Mutating a minibinder against alternative oxidase

The surface this binder covers on alternative oxidase from Sordariomycetes is formed by several helices and their adjoining loops, with a mix of aromatic, aliphatic and charged side chains. All structures and binding effects here are computed, so however plausible, they remain unmeasured predictions.

The target sequence is: MVAGMLRHLHSLRRLKRDNGWIETLLEESYNERMHLLTFMKMSEPGWFMKTMILGAQGVFFNAMFLSYLISPKITHRFVGYLEEEAVHTYTRCIHEIERGDLPKWSDPAFEVPEIAVTYWRMPEGKRSMRDLLLYIRADEACHRGVNHTLSNLNNKEDPNPFVSDYKAGSDRQRPINPALKPTGYEREEVIG

The 63-residue starting binder is: DDDEDDDLLKFPAKIGGALLSVTLKLILDGTPNDPKAIFAALIEFQRQAAKHYAEYEKKKAAR

Backbone model:
């Protein structure tokens, strides 16, 4: 789902109606795809489970796509709340590993898949499951802040402050740290 | 009305969180292909969803 979405959006971006908002959506979609591929590599699901996962993602993607066509503001707010729940879930999983409740994943010989090591640039000796979940949780916290901020902005008039090109004139246009903003930046903080 | 809009978005987000939680547990326990573990995860998901629904209805009634 994420890969198909990314390819479609990438193809359309060249027509350029994008105030940078689609770029951020593509980056988040790619990041979420890496989460999925990492977990699928570690779990090695059978054909039935793979089919269910892909089907669920397809339904979710189409629902979100339709929701975005109707109201980007509502869609971004919902995704912000969804990412908040993800942060809570990963935090609980990290605590379970720390308590020893998941001994398979606390094994010092265990290392995360190479695709995750490459993507997050995980340093040697710090490639445990706990380390992976910390990276994933940080990604979700960032997405939470980004989506709540975009929900606070005017989709038609405001530039996206999180795009890579936004700092073309100055680094001060880039001090946005969405992971520290669980309810997003207010419009006045960003556009002002 | 603003409270109503937030609750309308938060409830499905909590259902999504419950789904993520049970799916991660299946993966982290190393049992994603075990039908017995899958069934137990579905029961736990239903339990969490019912809890969130009851909380949502309680908030709606209290306004």
């Amino acid at each position: 789902m994420v890969a198909g979405m990314l390819r479609h959006l990438h193809s359309l971006r060249r027509l350029k109606r994008d105030n940078g908002w689609i770029e951020t959506l593509l980056e988040e979609s790619y990041n979420e795809r890496m989460h999925l591929l990492t977990f699928m590599k570690m779990s090695e699901p059978g054909w039935f489970m793979k089919t269910m996962i892909l089907g669920a993602q397809g339904v979710f993607f189409n629902a979100m796509f339709l929701s975005y066509l109707i109201s980007p503001k509502i869609t971004h707010r919902f995704v912000g709340y969804l990412e908040e729940e993800a942060v809570h879930t990963y935090t609980r999983c990290i605590h379970e590993i720390e308590r020893g409740d998941l001994p398979k994943w606390s094994d010092p010989a265990f290392e995360v898949p190479e695709i995750a090591v490459t993507y997050w640039r995980m340093p040697e000796g710090k490639r445990s499951m706990r380390d992976l979940l910390l990276y994933i949780r940080a990604d979700e916290a960032c997405h939470r802040g980004v989506n709540h901020t975009l929900s606070n902005l005017n989709n038609k008039e405001d530039p996206n402050p999180f795009v890579s090109d936004y700092k073309a004139g100055s680094d001060r246009q880039r001090p946005i740290n969405p992971a520290l903003k669980p309810t997003g930046y207010e419009r006045e903080e960003v556009i002002g | 009305d603003d409270d109503e809009d937030d609750d309308l978005l938060k409830f499905p987000a909590k259902i999504g969180g419950a789904l993520l939680s049970v799916t991660l547990k299946l993966i982290l326990d190393g049992t994603p292909n075990d039908p017995k573990a899958i069934f137990a995860a579905l029961i736990e998901f239903q339990r969490q969803a019912a809890k969130h629904y009851a909380e949502y209805e309680k908030k709606k009634a209290a306004r």

The start, which cannot be placed reliably on the target, is the first running best.

What does K14Y+N33H do in the opening round? The pair is inferior by the score. Neither design has a dependable pose, so contacts cannot explain the difference, and the start remains the running best.

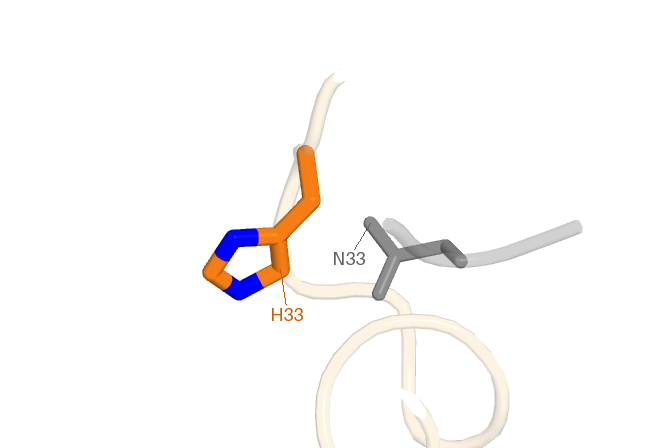
N33H, with the old binder laid onto the new pose, shows the old side chain in gray and the new in orange, with no target residue (blue in close-ups) near enough to draw. In every panel, a dashed line is a polar contact in that particular model; the text counts only contacts that most of the models share.

How does L28A, in the binder's first helix, fare? It is predicted to bind far more tightly and becomes the running best. The binder now adopts a definite pose, with Ala28 against the target's Leu102 and Trp105. Leucine was probably too bulky to let the helix settle there.

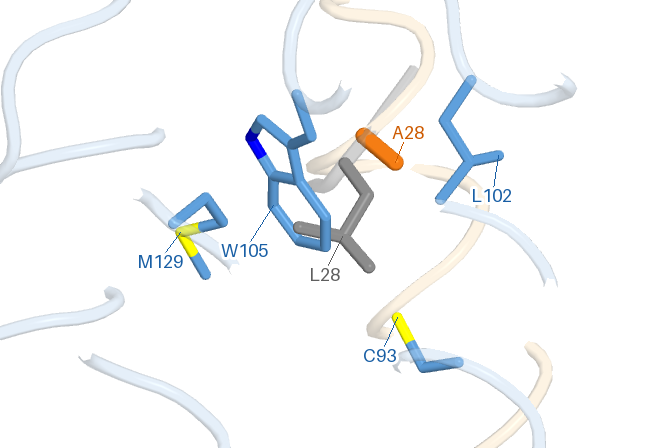
L28A is shown with target residues Cys93, Leu102, Trp105 and Met129.

What follows from K25F? The calculation strongly disfavors it, and it is dropped. The binder's Lys25 only grazes the target's Leu102, yet with phenylalanine the pose becomes uncertain. So faint a contact does not explain so large a loss.

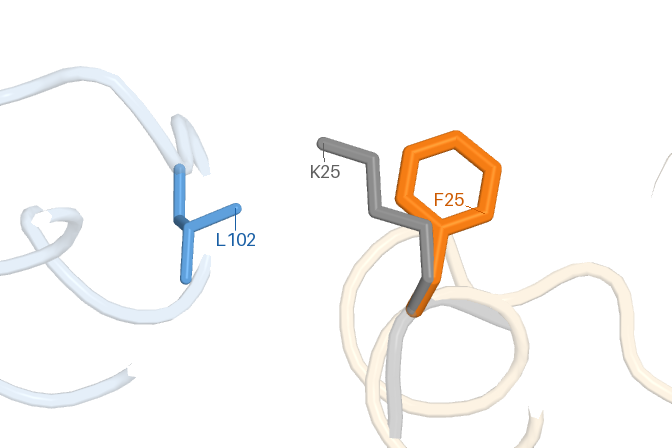
K25F is shown beside the target's Leu102.

Does L20Y change the picture? Predicted binding stays about the same. The binder's Leu20 rests on the target's Ala86, Thr89 and Tyr90. Tyrosine trades Tyr90 for Leu82, while the binder's Leu24 gains the target's Cys93 and Trp105. The rearrangement appears to be an even exchange, and Leu20 stays.

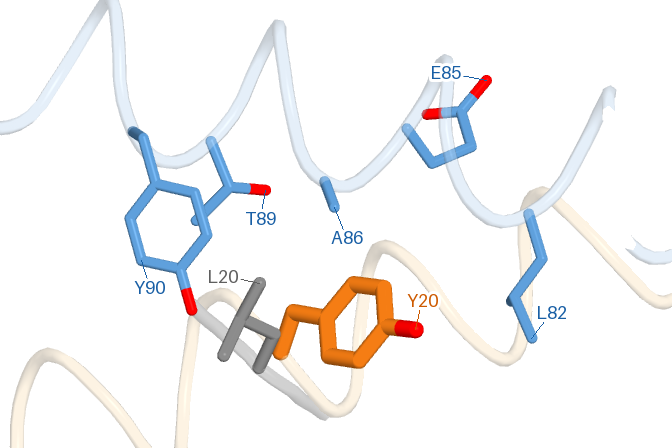
L20Y is shown with target residues Leu82, Glu85, Ala86, Thr89 and Tyr90.

What about A13L+L20F? Together they are predicted to diminish binding sharply, and neither is kept. In the running best, Ala13 lies against the target's Tyr81 and Leu82, with the binder's Leu20 two turns along the helix. The variant has no reliable placement, and this round cannot separate the two mutations.

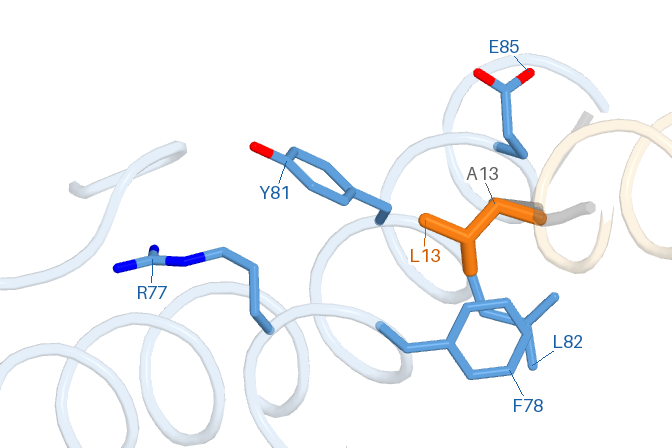
A13L, with the variant laid onto the earlier pose, is shown among target residues Arg77, Phe78, Tyr81, Leu82 and Glu85.

How does K10V+N33V compare? It is far inferior by the score and is set aside. The binder's Lys10 leans on the target's Tyr81, while its loop residue Asn33 touches the target's Pro45 and hydrogen-bonds to the backbone of Glu44 and Gly46. Valine's side chain cannot make such bonds and also suits helices poorly, so either mutation might account for the loss of a clear pose.

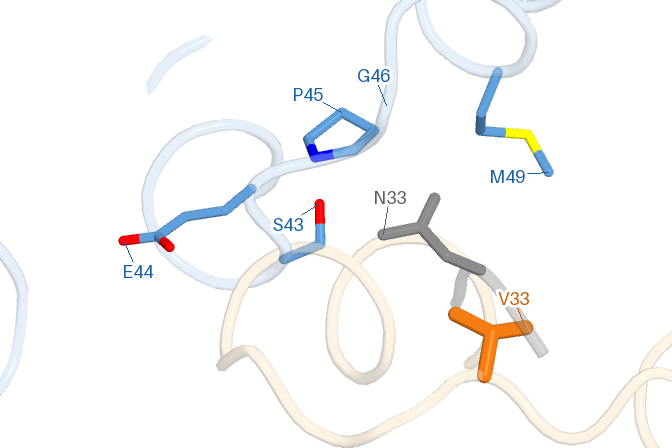
N33V, with the variant laid onto the earlier pose, is shown near target residues Ser43, Glu44, Pro45, Gly46 and Met49.

What does A13L do alone? The variant is predicted to bind far more weakly, so Ala13 stays. Leucine here is enough to unsettle the pose, probably because the helix passes too close to the target's Tyr81 and Leu82 to fit a large side chain. The separate effect of L20F remains unknown.

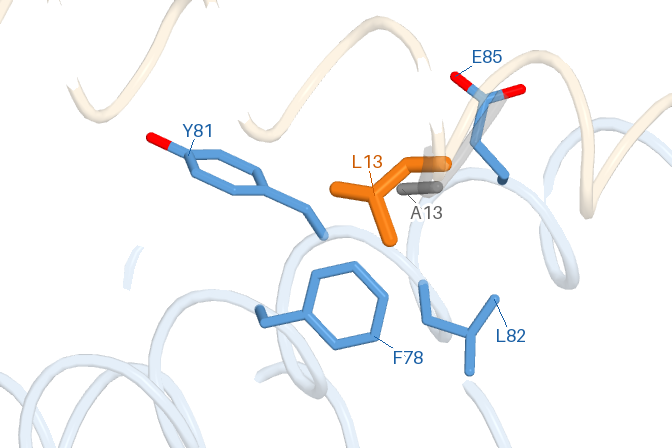
A13L is shown with target residues Phe78, Tyr81, Leu82 and Glu85.

Where does L9D land? It is heavily disfavored by the calculation and discarded. The binder's Leu9 nestles among the target's Ile74, Arg77, Phe78 and Tyr81, whereas aspartate yields no trustworthy pose. Burying a short, charged group in this largely hydrophobic patch is probably costly, even with an arginine nearby.

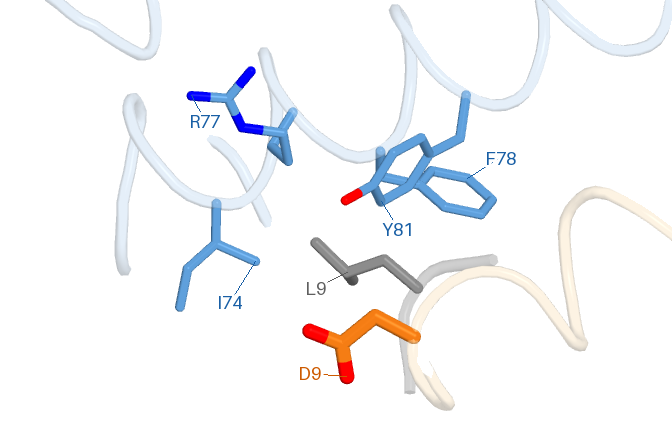
L9D is shown with target residues Ile74, Arg77, Phe78 and Tyr81.

What comes of K14Q+I27Y? The pair is predicted to diminish binding and is not carried forward. The binder's Lys14 forms a salt bridge with the target's Glu85, which neutral glutamine hardly reaches. At binder position 27, tyrosine keeps isoleucine's contacts with the target's Phe39, Ser43 and Trp105. The lost charge pair is a plausible cause, though it is not isolated.

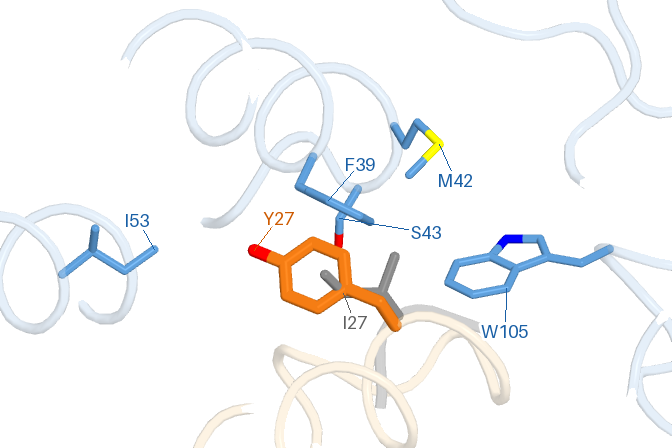
I27Y is shown with target residues Phe39, Met42, Ser43, Ile53 and Trp105.

How does the binder respond to L9M? It is predicted to bind more weakly, and Leu9 is retained. Methionine still meets the target's Arg77, Phe78 and Tyr81 but loses Ile74. Hydrophobic character seems to preserve the pose, while leucine's branched shape fills the patch better.

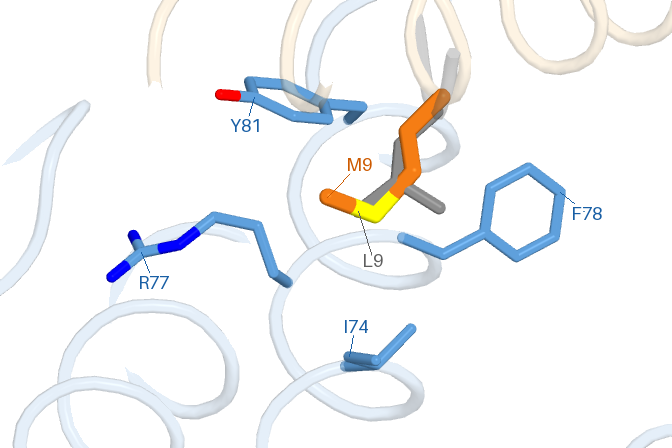
L9M is shown with target residues Ile74, Arg77, Phe78 and Tyr81.

What is the effect of K10W? By the score it is greatly inferior, so Lys10 remains. Lysine lies along the target's Tyr81, and tryptophan leaves the binder without a settled position. A slender, flexible side chain may suit this spot, which would also fit the earlier round containing K10V.

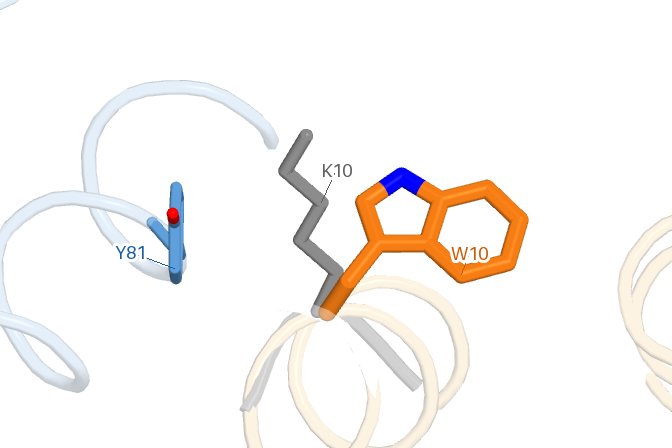
K10W is shown beside the target's Tyr81.

What happens with A28M? The calculation disfavors it, and Ala28 stays. Methionine keeps the target's Leu102 and Trp105, adds Cys93 and Met129, and makes a backbone hydrogen bond to Trp105. The binder's Ala13 and Leu24 gain the target's Phe78 and Cys93 respectively, but the binder's Ile27 loses Trp105. Extra contacts need not mean a better fit: bulk probably shifts the helix, with flexible methionine tolerated more readily than the original leucine.

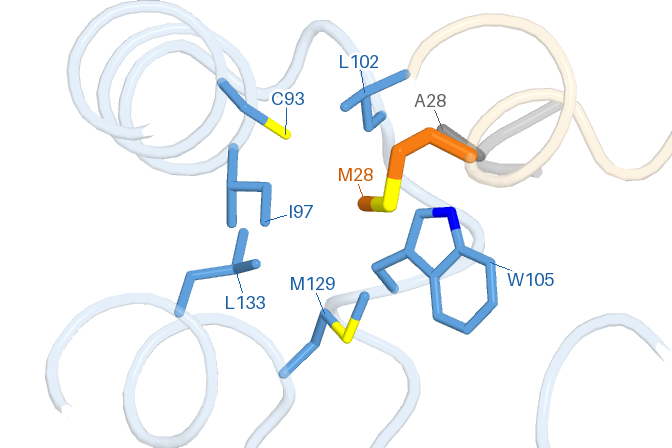
A28M is shown with target residues Cys93, Ile97, Leu102, Trp105, Met129 and Leu133.

How does P12L turn out? It is predicted to boost binding greatly and joins L28A in the running best. Both proline and leucine touch the target's Phe78, so the contacts alone do not explain the gain. Proline lacks the backbone hydrogen needed for helical bonding, and leucine probably steadies the first helix while offering the ring a hydrophobic partner.

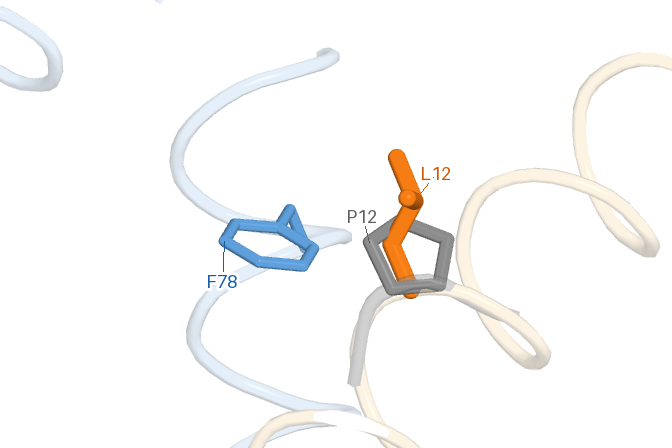
P12L is shown beside the target's Phe78.

What does D29Y bring? It is roughly level by the score, and Asp29 is kept. The binder's aspartate just brushes the target's Lys104, whereas tyrosine lies against Leu102 and Pro103. These contacts at the edge of the site apparently add little.

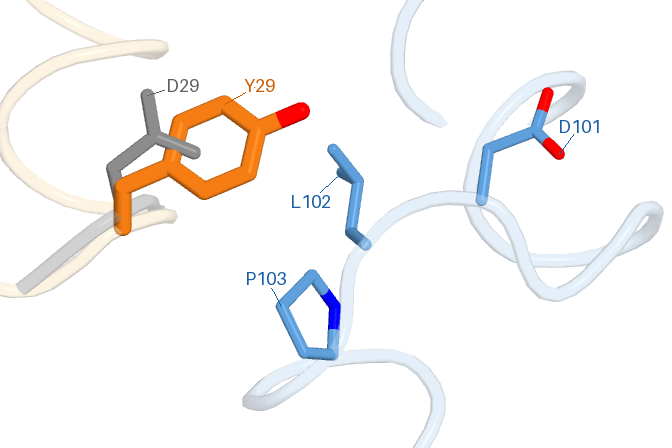
D29Y is shown with target residues Asp101, Leu102 and Pro103.

And I27E? Predicted binding is essentially unchanged, so Ile27 stays. Of isoleucine's target partners, Phe39, Ser43 and Trp105, glutamate retains only the last. Packing against the other two from this position seems dispensable.

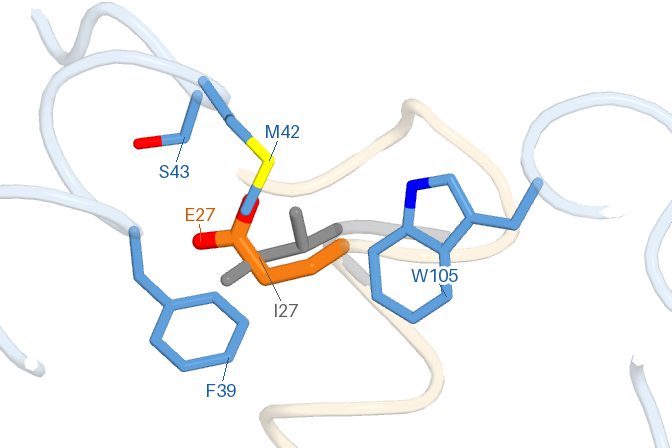
I27E is shown with target residues Phe39, Met42, Ser43 and Trp105.

What results from D5L+P32V? The pair is favored by the calculation and carried forward. The binder's Asp5 has no lasting target contact, but leucine reaches the target's Ile74. In the binder's loop, Val32 keeps proline's contact with the target's Ser43 and adds Pro45. Both extend nonpolar packing, and neither can be credited alone.

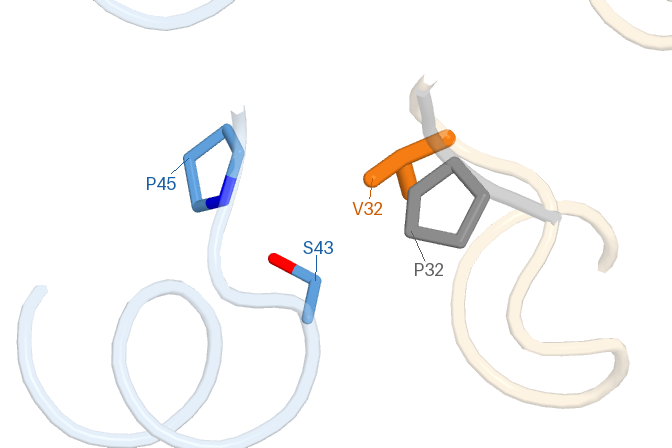
P32V is shown with target residues Ser43 and Pro45.

The best design overall carries D5L+P12L+L28A+P32V and is predicted to bind far more tightly than the start, with a confidently modelled interface.

Its sequence is: DDDELDDLLKFLAKIGGALLSVTLKLIADGTVNDPKAIFAALIEFQRQAAKHYAEYEKKKAAR

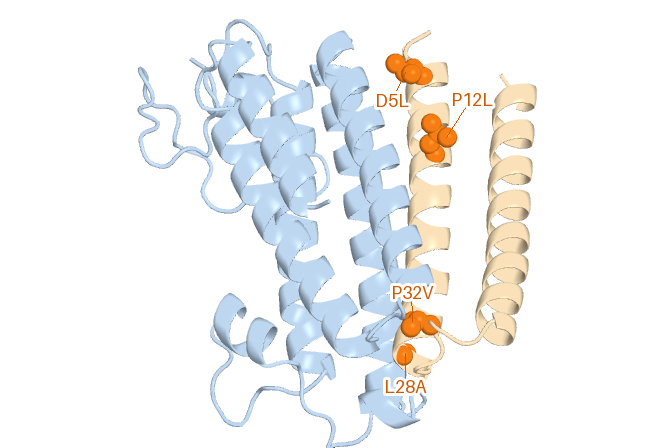
The final complex shows the target in pale blue and the binder in pale orange, with side chains that differ from the start as orange spheres.

What, then, does this target want? The predictions favor a helix that presents Leu5, Leu9 and Leu12 to the patch around the target's Ile74 and Phe78, with small alanines at binder positions 13 and 28. The binder's Asp6 and Lys10 engage the target's Tyr81, and its Lys14 supplies a positive charge opposite the target's Glu85. Farther along, the binder's Leu20 and Leu24 cover the target's Tyr90 and its neighbors. Beyond the first helix, Val32 and the hydrogen-bonding Asn33 hold the target's stretch from Ser43 to Gly46, and the binder's Ile38 meets the target's Met49.

Binder positions 20, 27 and 29 tolerate the single mutations tried. The predictions argue against bulk at 13 or 28, proline at 12, aspartate or even methionine at 9, and large aromatic rings in place of the lysines at 10 and 25. They also favor keeping Lys14 and Asn33, although that evidence comes only from paired mutations.